The binder covered a patch of the archaeal large ribosomal subunit protein eL18 where loops and strands present proline, alanine, glycine and isoleucine, next to a helix bearing two adjacent glutamates.

Target sequence: MKPTGPTNIRLVRMIRNLEIASRVNDAPIWKAVAEKLRRQTRRRIEVNLWKIEKYSDGVAAVVVPGKVLGEGEITKPVIVAAAGFTRSAKRKIEEAGGKAILLDDYAKINPKGSHTRIVG

Starting minibinder, 72 residues: PSPEERREAAEEVVDRLFFRYPEGGPPADEEEARRAFRQMIRQYEALLESTDNPFHRRRYRNKIAYLRKKLQ

Here is the predicted structure of the unmutated complex.
Amino acid sequence: MKPTGPTNIRLVRMIRNLEIASRVNDAPIWKAVAEKLRRQTRRRIEVNLWKIEKYSDGVAAVVVPGKVLGEGEITKPVIVAAAGFTRSAKRKIEEAGGKAILLDDYAKINPKGSHTRIVG
Amino acid sequence: PSPEERREAAEEVVDRLFFRYPEGGPPADEEEARRAFRQMIRQYEALLESTDNPFHRRRYRNKIAYLRKKLQ
């Protein structure tokens, strides 16, 4: 990953915070998410809402190790944690009653990562 | 606190309860969960009446509908 400005610094901090959260909370999910974020410097994970909707049954939250895009619909209140969101994706998630949150902020709320699914 | 600040504070309280009930499995105590769902519906109904903002009203209606479906 090349440092090229504030966005890369935010991503580097997010990855570091997730690695710390994994170690401090004995929660391997955050290390797995951090690893997926690290490997995407050449190919970024981008996940549309229709895919999140497809894989959101039976979980409290969906974790995307990448950016969430606004194509498709979310029909139920779900927590979506990601590295970033388009404006339309965030609006649609929130309109359905859910929550769009950054990955490291979500790790503070759910340190063990219980009832969470990785999509992407 | 302003009316908007009061609304946000009330929303934060009920949201903390709302997002504790994951879809991932049956609740440990079904009667406790149902009482919580009914309580949350009342709180979101109050929030719905507290604002004319269409975005907030739609969010609250969707949460109420979801909770009512869980009670069926």
């Amino acid at each position: 990953m090349k440092p090229t400005g504030p966005t890369n610094i935010r991503l580097v901090r997010m990855i570091r915070n997730l690695e710390i959260a994994s170690r401090v909370n004995d929660a391997p999910i955050w290390k797995a998410v951090a690893e997926k974020l690290r490997r995407q410097t050449r190919r970024r994970i981008e996940v549309n809402l229709w895919k999140i909707e497809k894989y959101s049954d039976g979980v409290a939250a969906v974790v995307v190790p990448g950016k969430v895009l606004g194509e498709g619909e979310i029909t139920k209140p779900v927590i979506v944690a990601a590295a970033g969101f388009t404006r339309s994706a965030k609006r649609k998630i929130e309109e359905a009653g859910g929550k769009a949150i950054l990955l490291d902020d979500y790790a503070k709320i759910n340190p063990k990562g219980s009832h969470t699914r990785i999509v992407g | 606190p302003s009316p908007e600040e009061r609304r946000e504070a009330a929303e934060e309280v009920v949201d903390r309860l709302f997002f504790r009930y994951p879809e991932g499995g049956p609740p440990a105590d079904e009667e406790e969960a149902r009482r919580a769902f009914r309580q949350m519906i009342r709180q979101y109904e109050a929030l719905l009446e507290s604002t004319d903002n269409p975005f907030h009203r739609r969010r609250y209606r969707n949460k109420i509908a979801y909770l009512r479906k869980k009670l069926q």

In the starting design, F18, F19, P22 and E23 on binder helix 1 lay against target V59, A60, P77, I79, G98 and K99. On binder helix 3, F55, R58, R59, N62 and K63 covered target E94 to G97, while Y66 reached target P77. All structures and effects were computed, not measured, with each effect obtained by comparing predicted interfaces. Every round applied mutations to the current lead, the best binder design up to that point.

Round 1 introduced P22M, replacing a helix 1 proline that touched target A60. The mutation was predicted to strengthen binding, and the variant became the current lead. M22 lay against target P77, V78 and I79, suggesting that its long, flexible side chain reached nonpolar surface that proline could not.

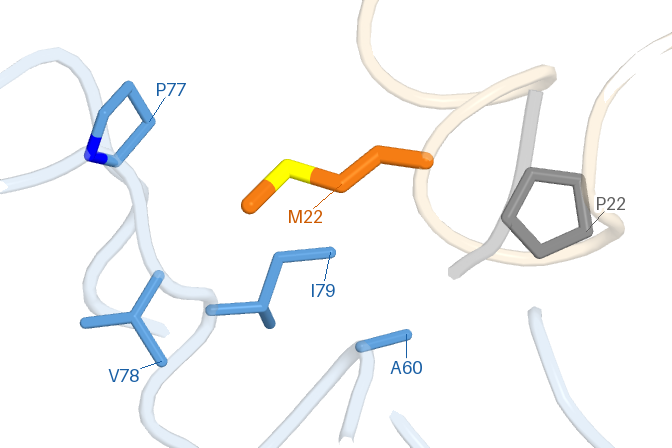
P22M near target A60, P77, V78 and I79, with the old binder laid onto the new pose; close-ups show the old side chain in gray, the new one in orange and target residues in blue. The close-ups each come from a single predicted structure, whose polar contacts are dashed; the text follows the consensus of the predictions, so the two can differ.

Round 2 combined E23F+R58K+K63R. In the current lead, E23 touched target I79 and Y106, R58 formed a salt bridge with target E95, and K63 rested on target G97. Predicted binding was essentially unchanged, and the mutations were not kept. F23 added target I109, K58 preserved the salt bridge, and R63 hydrogen-bonded to the G97 backbone. Either these additions mattered little or opposing effects cancelled.

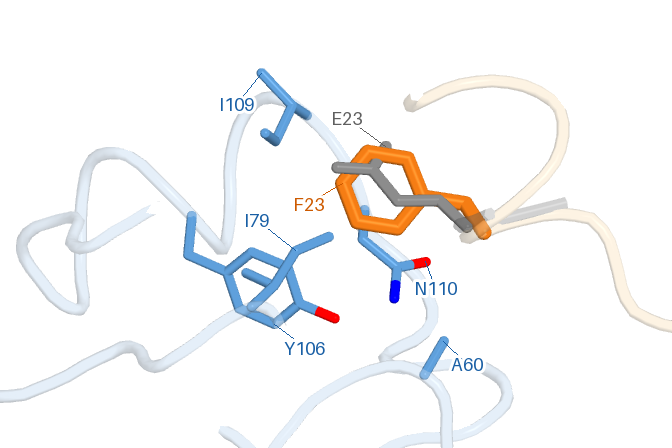
E23F with target A60, I79, Y106, I109 and N110.

In round 3, M22W replaced the methionine lying on target P77, V78 and I79. The variant was a far poorer predicted binder and was discarded. It could not be placed reliably on the target, so its contacts were unknown. The rigid indole was plausibly too bulky for a site that accommodated methionine.

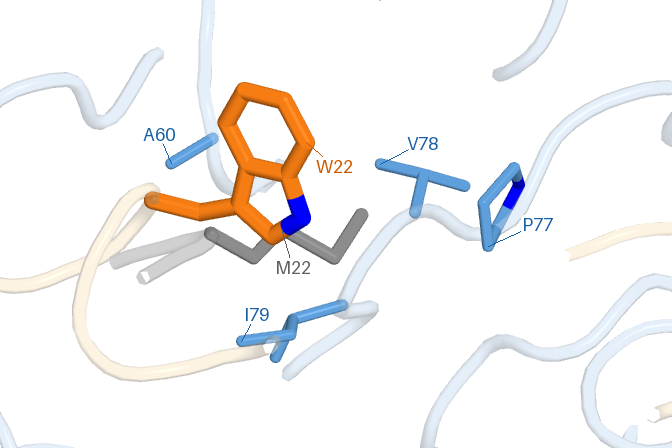
M22W with target A60, P77, V78 and I79.

Round 4 tested F19Q+R58W+N62R. F19 had covered target I79, G98 and K99, R58 had paired with target E95, and N62 had hydrogen-bonded to the E95 backbone while touching target A96. The set was expected to hurt binding severely and was dropped. No dependable binding geometry emerged. Losing an aromatic contact and disturbing two polar ones could explain this, although the individual costs were inseparable.

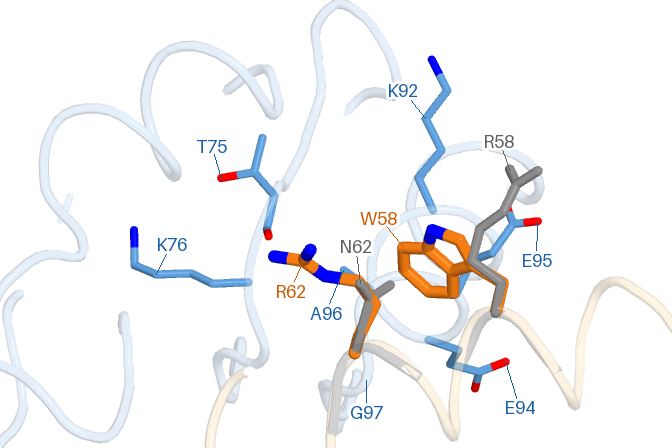
R58W+N62R overlaid on the earlier pose, with target T75, K76, K92 and E94 to G97.

Round 5 made M22F+R59N+Y66M, altering the methionine on target P77 to I79, the arginine alongside target E94 and E95, and the tyrosine on target P77. This design underperformed greatly in silico and was set aside. Its position on the target was uncertain. The result echoed the earlier aromatic substitution at position 22, but either helix 3 mutation could also have been responsible.

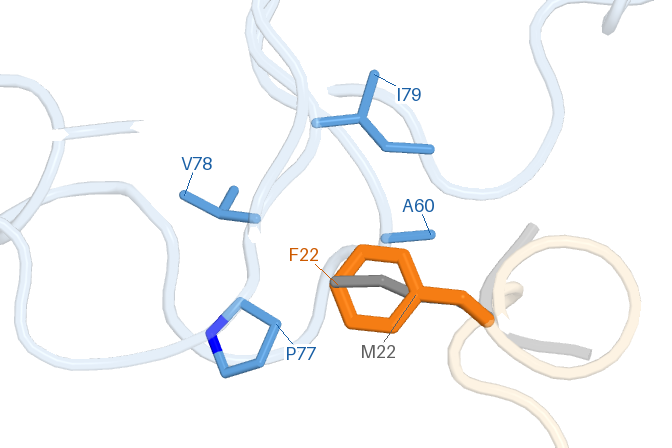
M22F with target A60, P77, V78 and I79.

Round 6 changed helix 3 through F55H+R58V+Y66I. F55 had lain across target R91, E94 and E95, R58 had paired with E95, and Y66 had met target P77. Binding was predicted to weaken sharply, so the current lead stood. The complex had no well-defined arrangement. Smaller side chains may have covered the target less well, and β-branched valine and isoleucine may have destabilized the helix.

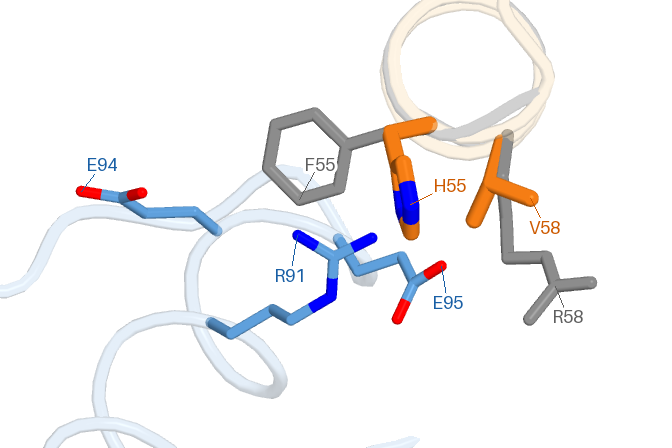
F55H+R58V overlaid on the earlier pose, with target R91, E94 and E95.

Round 7 brought E23I+A36E+K63R. E23 had touched target I79 and Y106, and K63 target G97, whereas A36 on helix 2 had no persistent target contact. The variant outperformed the current lead in silico, and all three mutations were carried forward. I23 met target I79, I109 and N110, R63 hydrogen-bonded to the G97 backbone, and E36 stayed off the interface; M22 lost its contact with I79. Isoleucine probably suited the two target isoleucines better than glutamate had. K63R had also appeared in the neutral round 2, which hinted at a role for I23, but no variant isolated it.

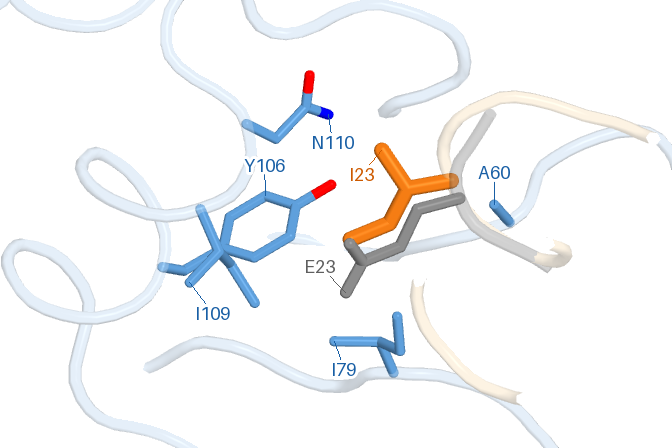
E23I with target A60, I79, Y106, I109 and N110.

In round 8, M22R+R58N+Y66R replaced the methionine on target P77 and V78, the salt-bridge partner of target E95, and the tyrosine on P77. A much poorer predicted binder resulted and was rejected. With no trustworthy placement to inspect, one possible cause was the cost of bringing two charged groups onto the nonpolar surface around P77.

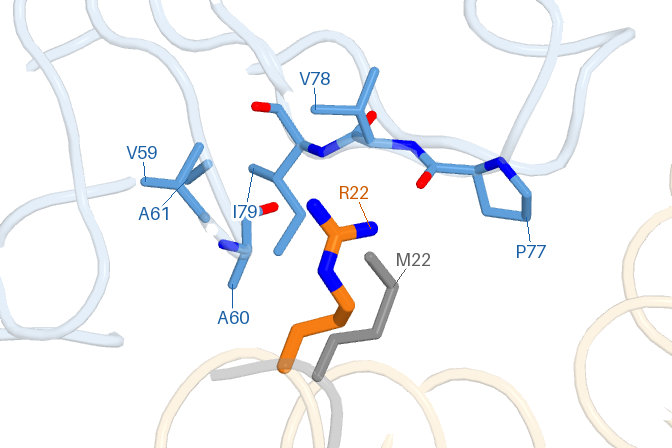
M22R overlaid on the earlier pose, with target V59 to A61 and P77 to I79.

Round 9 applied R20A+E31A+F37Y to positions on helices 1 and 2 that made no lasting contact with the target. The combination was expected to help binding and entered the current lead. The new residues did not engage the target either. Elsewhere, M22 gained target A60 and I79 while leaving V78, and R58 lost its salt bridge with target E95. These contacts did not clearly explain the gain, which may have arisen indirectly from helix stability or packing within the binder.

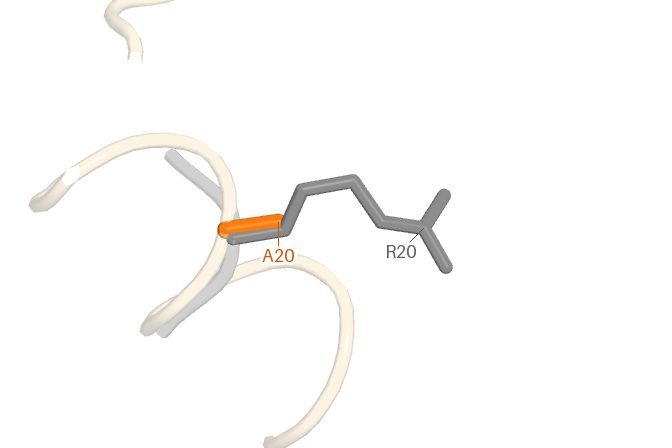
R20A, with no target residue near enough to be drawn.

Round 10 examined P1Q+M22K+I23E. P1 had no regular target partner, M22 sat on target A60, P77 and I79, and I23 touched target I79, I109 and N110, with a backbone hydrogen bond to target H115. The mutations were predicted to weaken binding greatly and were not retained. The binder found no convincing position, consistent with charges being poorly tolerated against this largely hydrophobic patch.

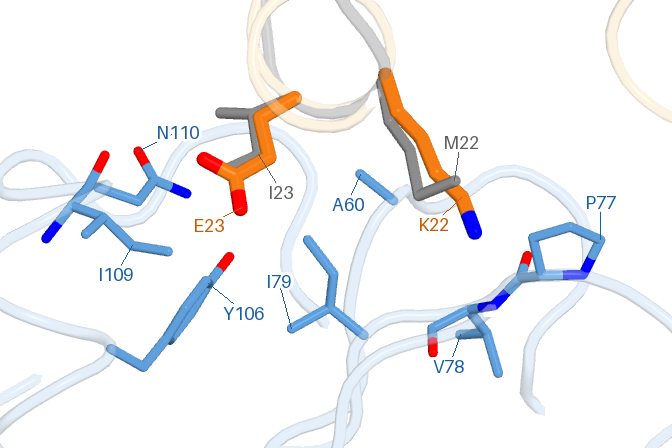
M22K+I23E overlaid on the earlier pose, with target A60, P77 to I79, Y106, I109 and N110.

Round 11 introduced F18Y+F55Q+R63H. F18 had rested on target P77, F55 had spanned target R91, E94 and E95, and R63 had bonded to the target G97 backbone. In silico the variant underperformed by a wide margin, leaving the current lead in place. The binder shifted, with Y18, H63 and N62 hydrogen-bonding to the target backbone at P77, G97 and T75, respectively. Q55 made no sustained contact, M22 left target P77 and I79, and R58 left target E95. The new hydrogen bonds apparently did not repay the lost packing.

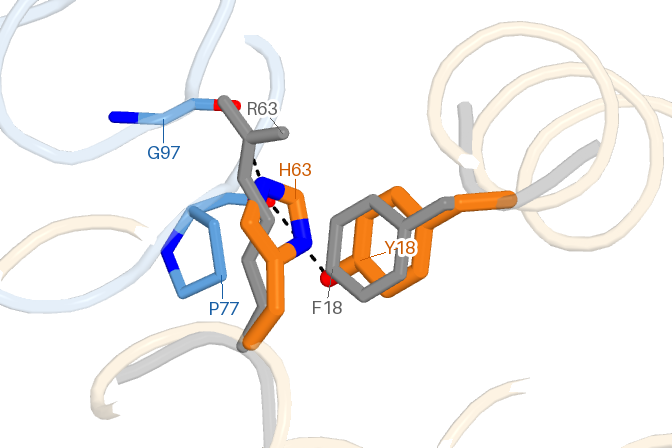
F18Y+R63H with target P77 and G97, the old binder laid onto the new pose.

In round 12, F18S+R59V+R63K altered the ring on target P77, the arginine along target E94 and E95, and the hydrogen-bond donor to target G97. This was a far poorer predicted binder and went no further. Its docking was too uncertain to assign contacts. Because earlier leads had tolerated K63, the shortened side chains at 18 and 59 were the likelier causes.

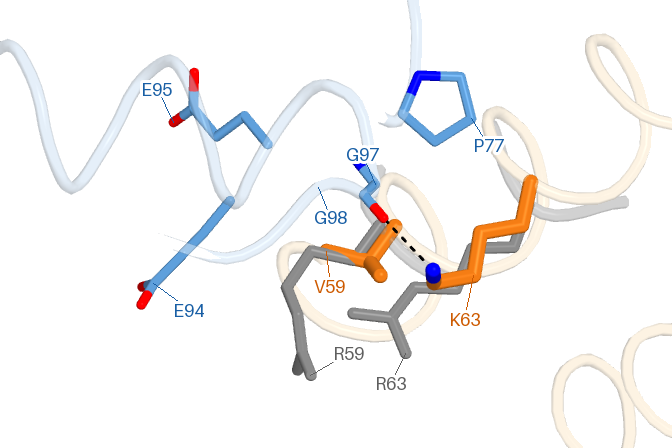
R59V+R63K with target P77, E94, E95, G97 and G98.

Round 13 tested F19L+M22G+R63M. F19 had covered target I79, G98 and K99, M22 target A60, P77 and I79, and R63 target G97. The changes were expected to hurt binding badly and were discarded. No reliable complex was obtained. Glycine removed the side chain at 22 and may have loosened helix 1, while methionine at 63 could not reproduce arginine's side-chain hydrogen bonding.

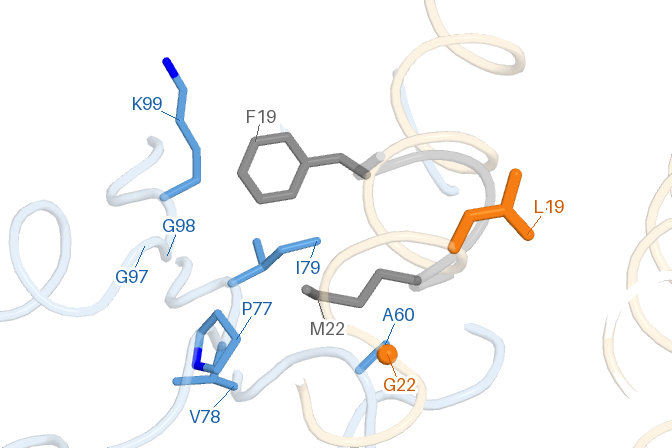
F19L+M22G with target A60, P77 to I79 and G97 to K99.

Round 14 made F19L+I23S+R59M, changing the same phenylalanine, the isoleucine on target I79, I109 and N110, and the arginine on target E94 and E95. The design underperformed in silico and was not adopted. L19 kept target I79 and K99 but lost G98, and S23 touched target Y106 and N110 but neither isoleucine. M59 retained both glutamate contacts, while F18 lost target P77. Reduced nonpolar packing along helix 1 probably outweighed new hydrogen bonds to the target backbone at E95 and G98.

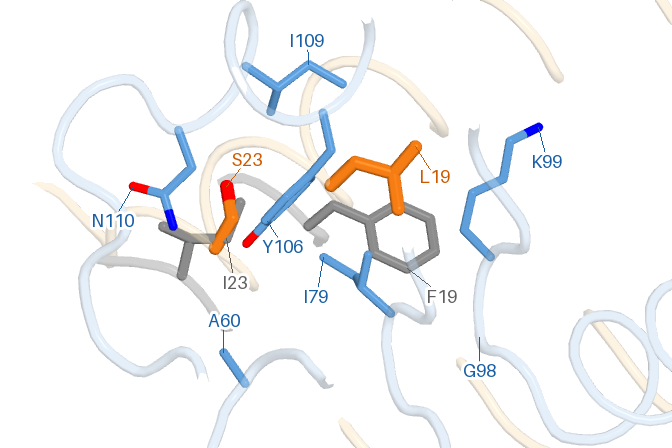
F19L+I23S with target A60, I79, G98, K99, Y106, I109 and N110.

Round 15 combined M22L+R59N+N62F. M22 had touched target A60, P77 and I79, R59 target E94 and E95, and N62 target A96 and the E95 backbone. Binding was predicted to weaken, and the current lead was kept. L22 no longer reached P77, and N59 exchanged packing for hydrogen bonds to the target backbone. F62 touched target T75 and A96 but lacked the asparagine's hydrogen bond. Any of these losses could have contributed, and a restored salt bridge from R58 to E95 did not offset them.

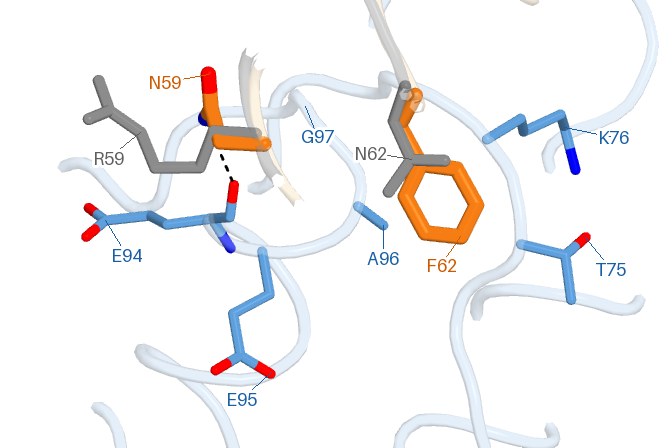
R59N+N62F with target T75, K76 and E94 to G97.

In round 16, F19Y added a hydroxyl to the ring lying on target I79, G98 and K99. The variant was a poorer predicted binder and was not kept. Y19 held I79 and K99 but lost G98, and M22 lost target A60 and I79. The hydroxyl may have displaced the ring and disturbed the neighbouring packing.

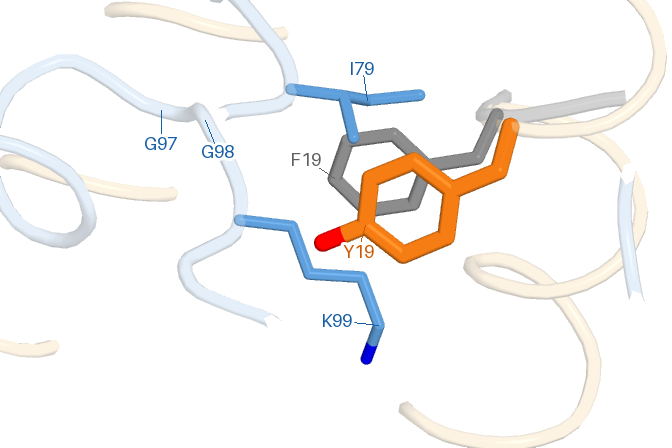
F19Y with target I79, G97, G98 and K99.

The best design overall was the lead from round 9, carrying R20A+P22M+E23I+E31A+A36E+F37Y+K63R. It was a far better predicted binder than the starting design, and its interface was modelled with confidence.

Final sequence: PSPEERREAAEEVVDRLFFAYMIGGPPADEAEARREYRQMIRQYEALLESTDNPFHRRRYRNRIAYLRKKLQ

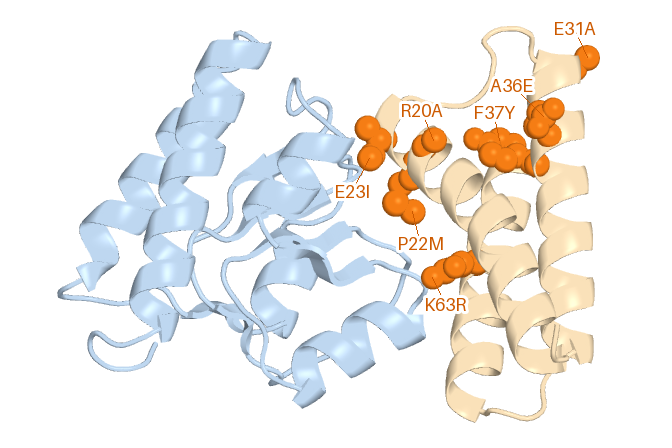
The whole final complex, with the target in pale blue, the binder in pale orange and side chains that differ from the start as orange spheres.

The predictions favored a hydrophobic face on binder helix 1: F18 on target P77, F19 across target I79, G98 and K99, flexible M22 among target A60, P77 and I79, and aliphatic I23 beside target I79 and I109. Single mutations supported methionine over proline or tryptophan at 22, and phenylalanine over tyrosine at 19; all other preferences were inferred from combinations. On helix 3, the favored pattern placed aromatic F55 and the long side chains of R58 and R59 against the target helix around E95, with Y66 on target P77. Binder N62 and R63 supplied hydrogen bonds to the target backbone at E95 and G97, whereas a salt bridge to E95 appeared dispensable. The predictions argued against aromatic, charged or absent side chains at 22, polar replacements for the interface phenylalanines or I23, and trading established packing for extra hydrogen bonds.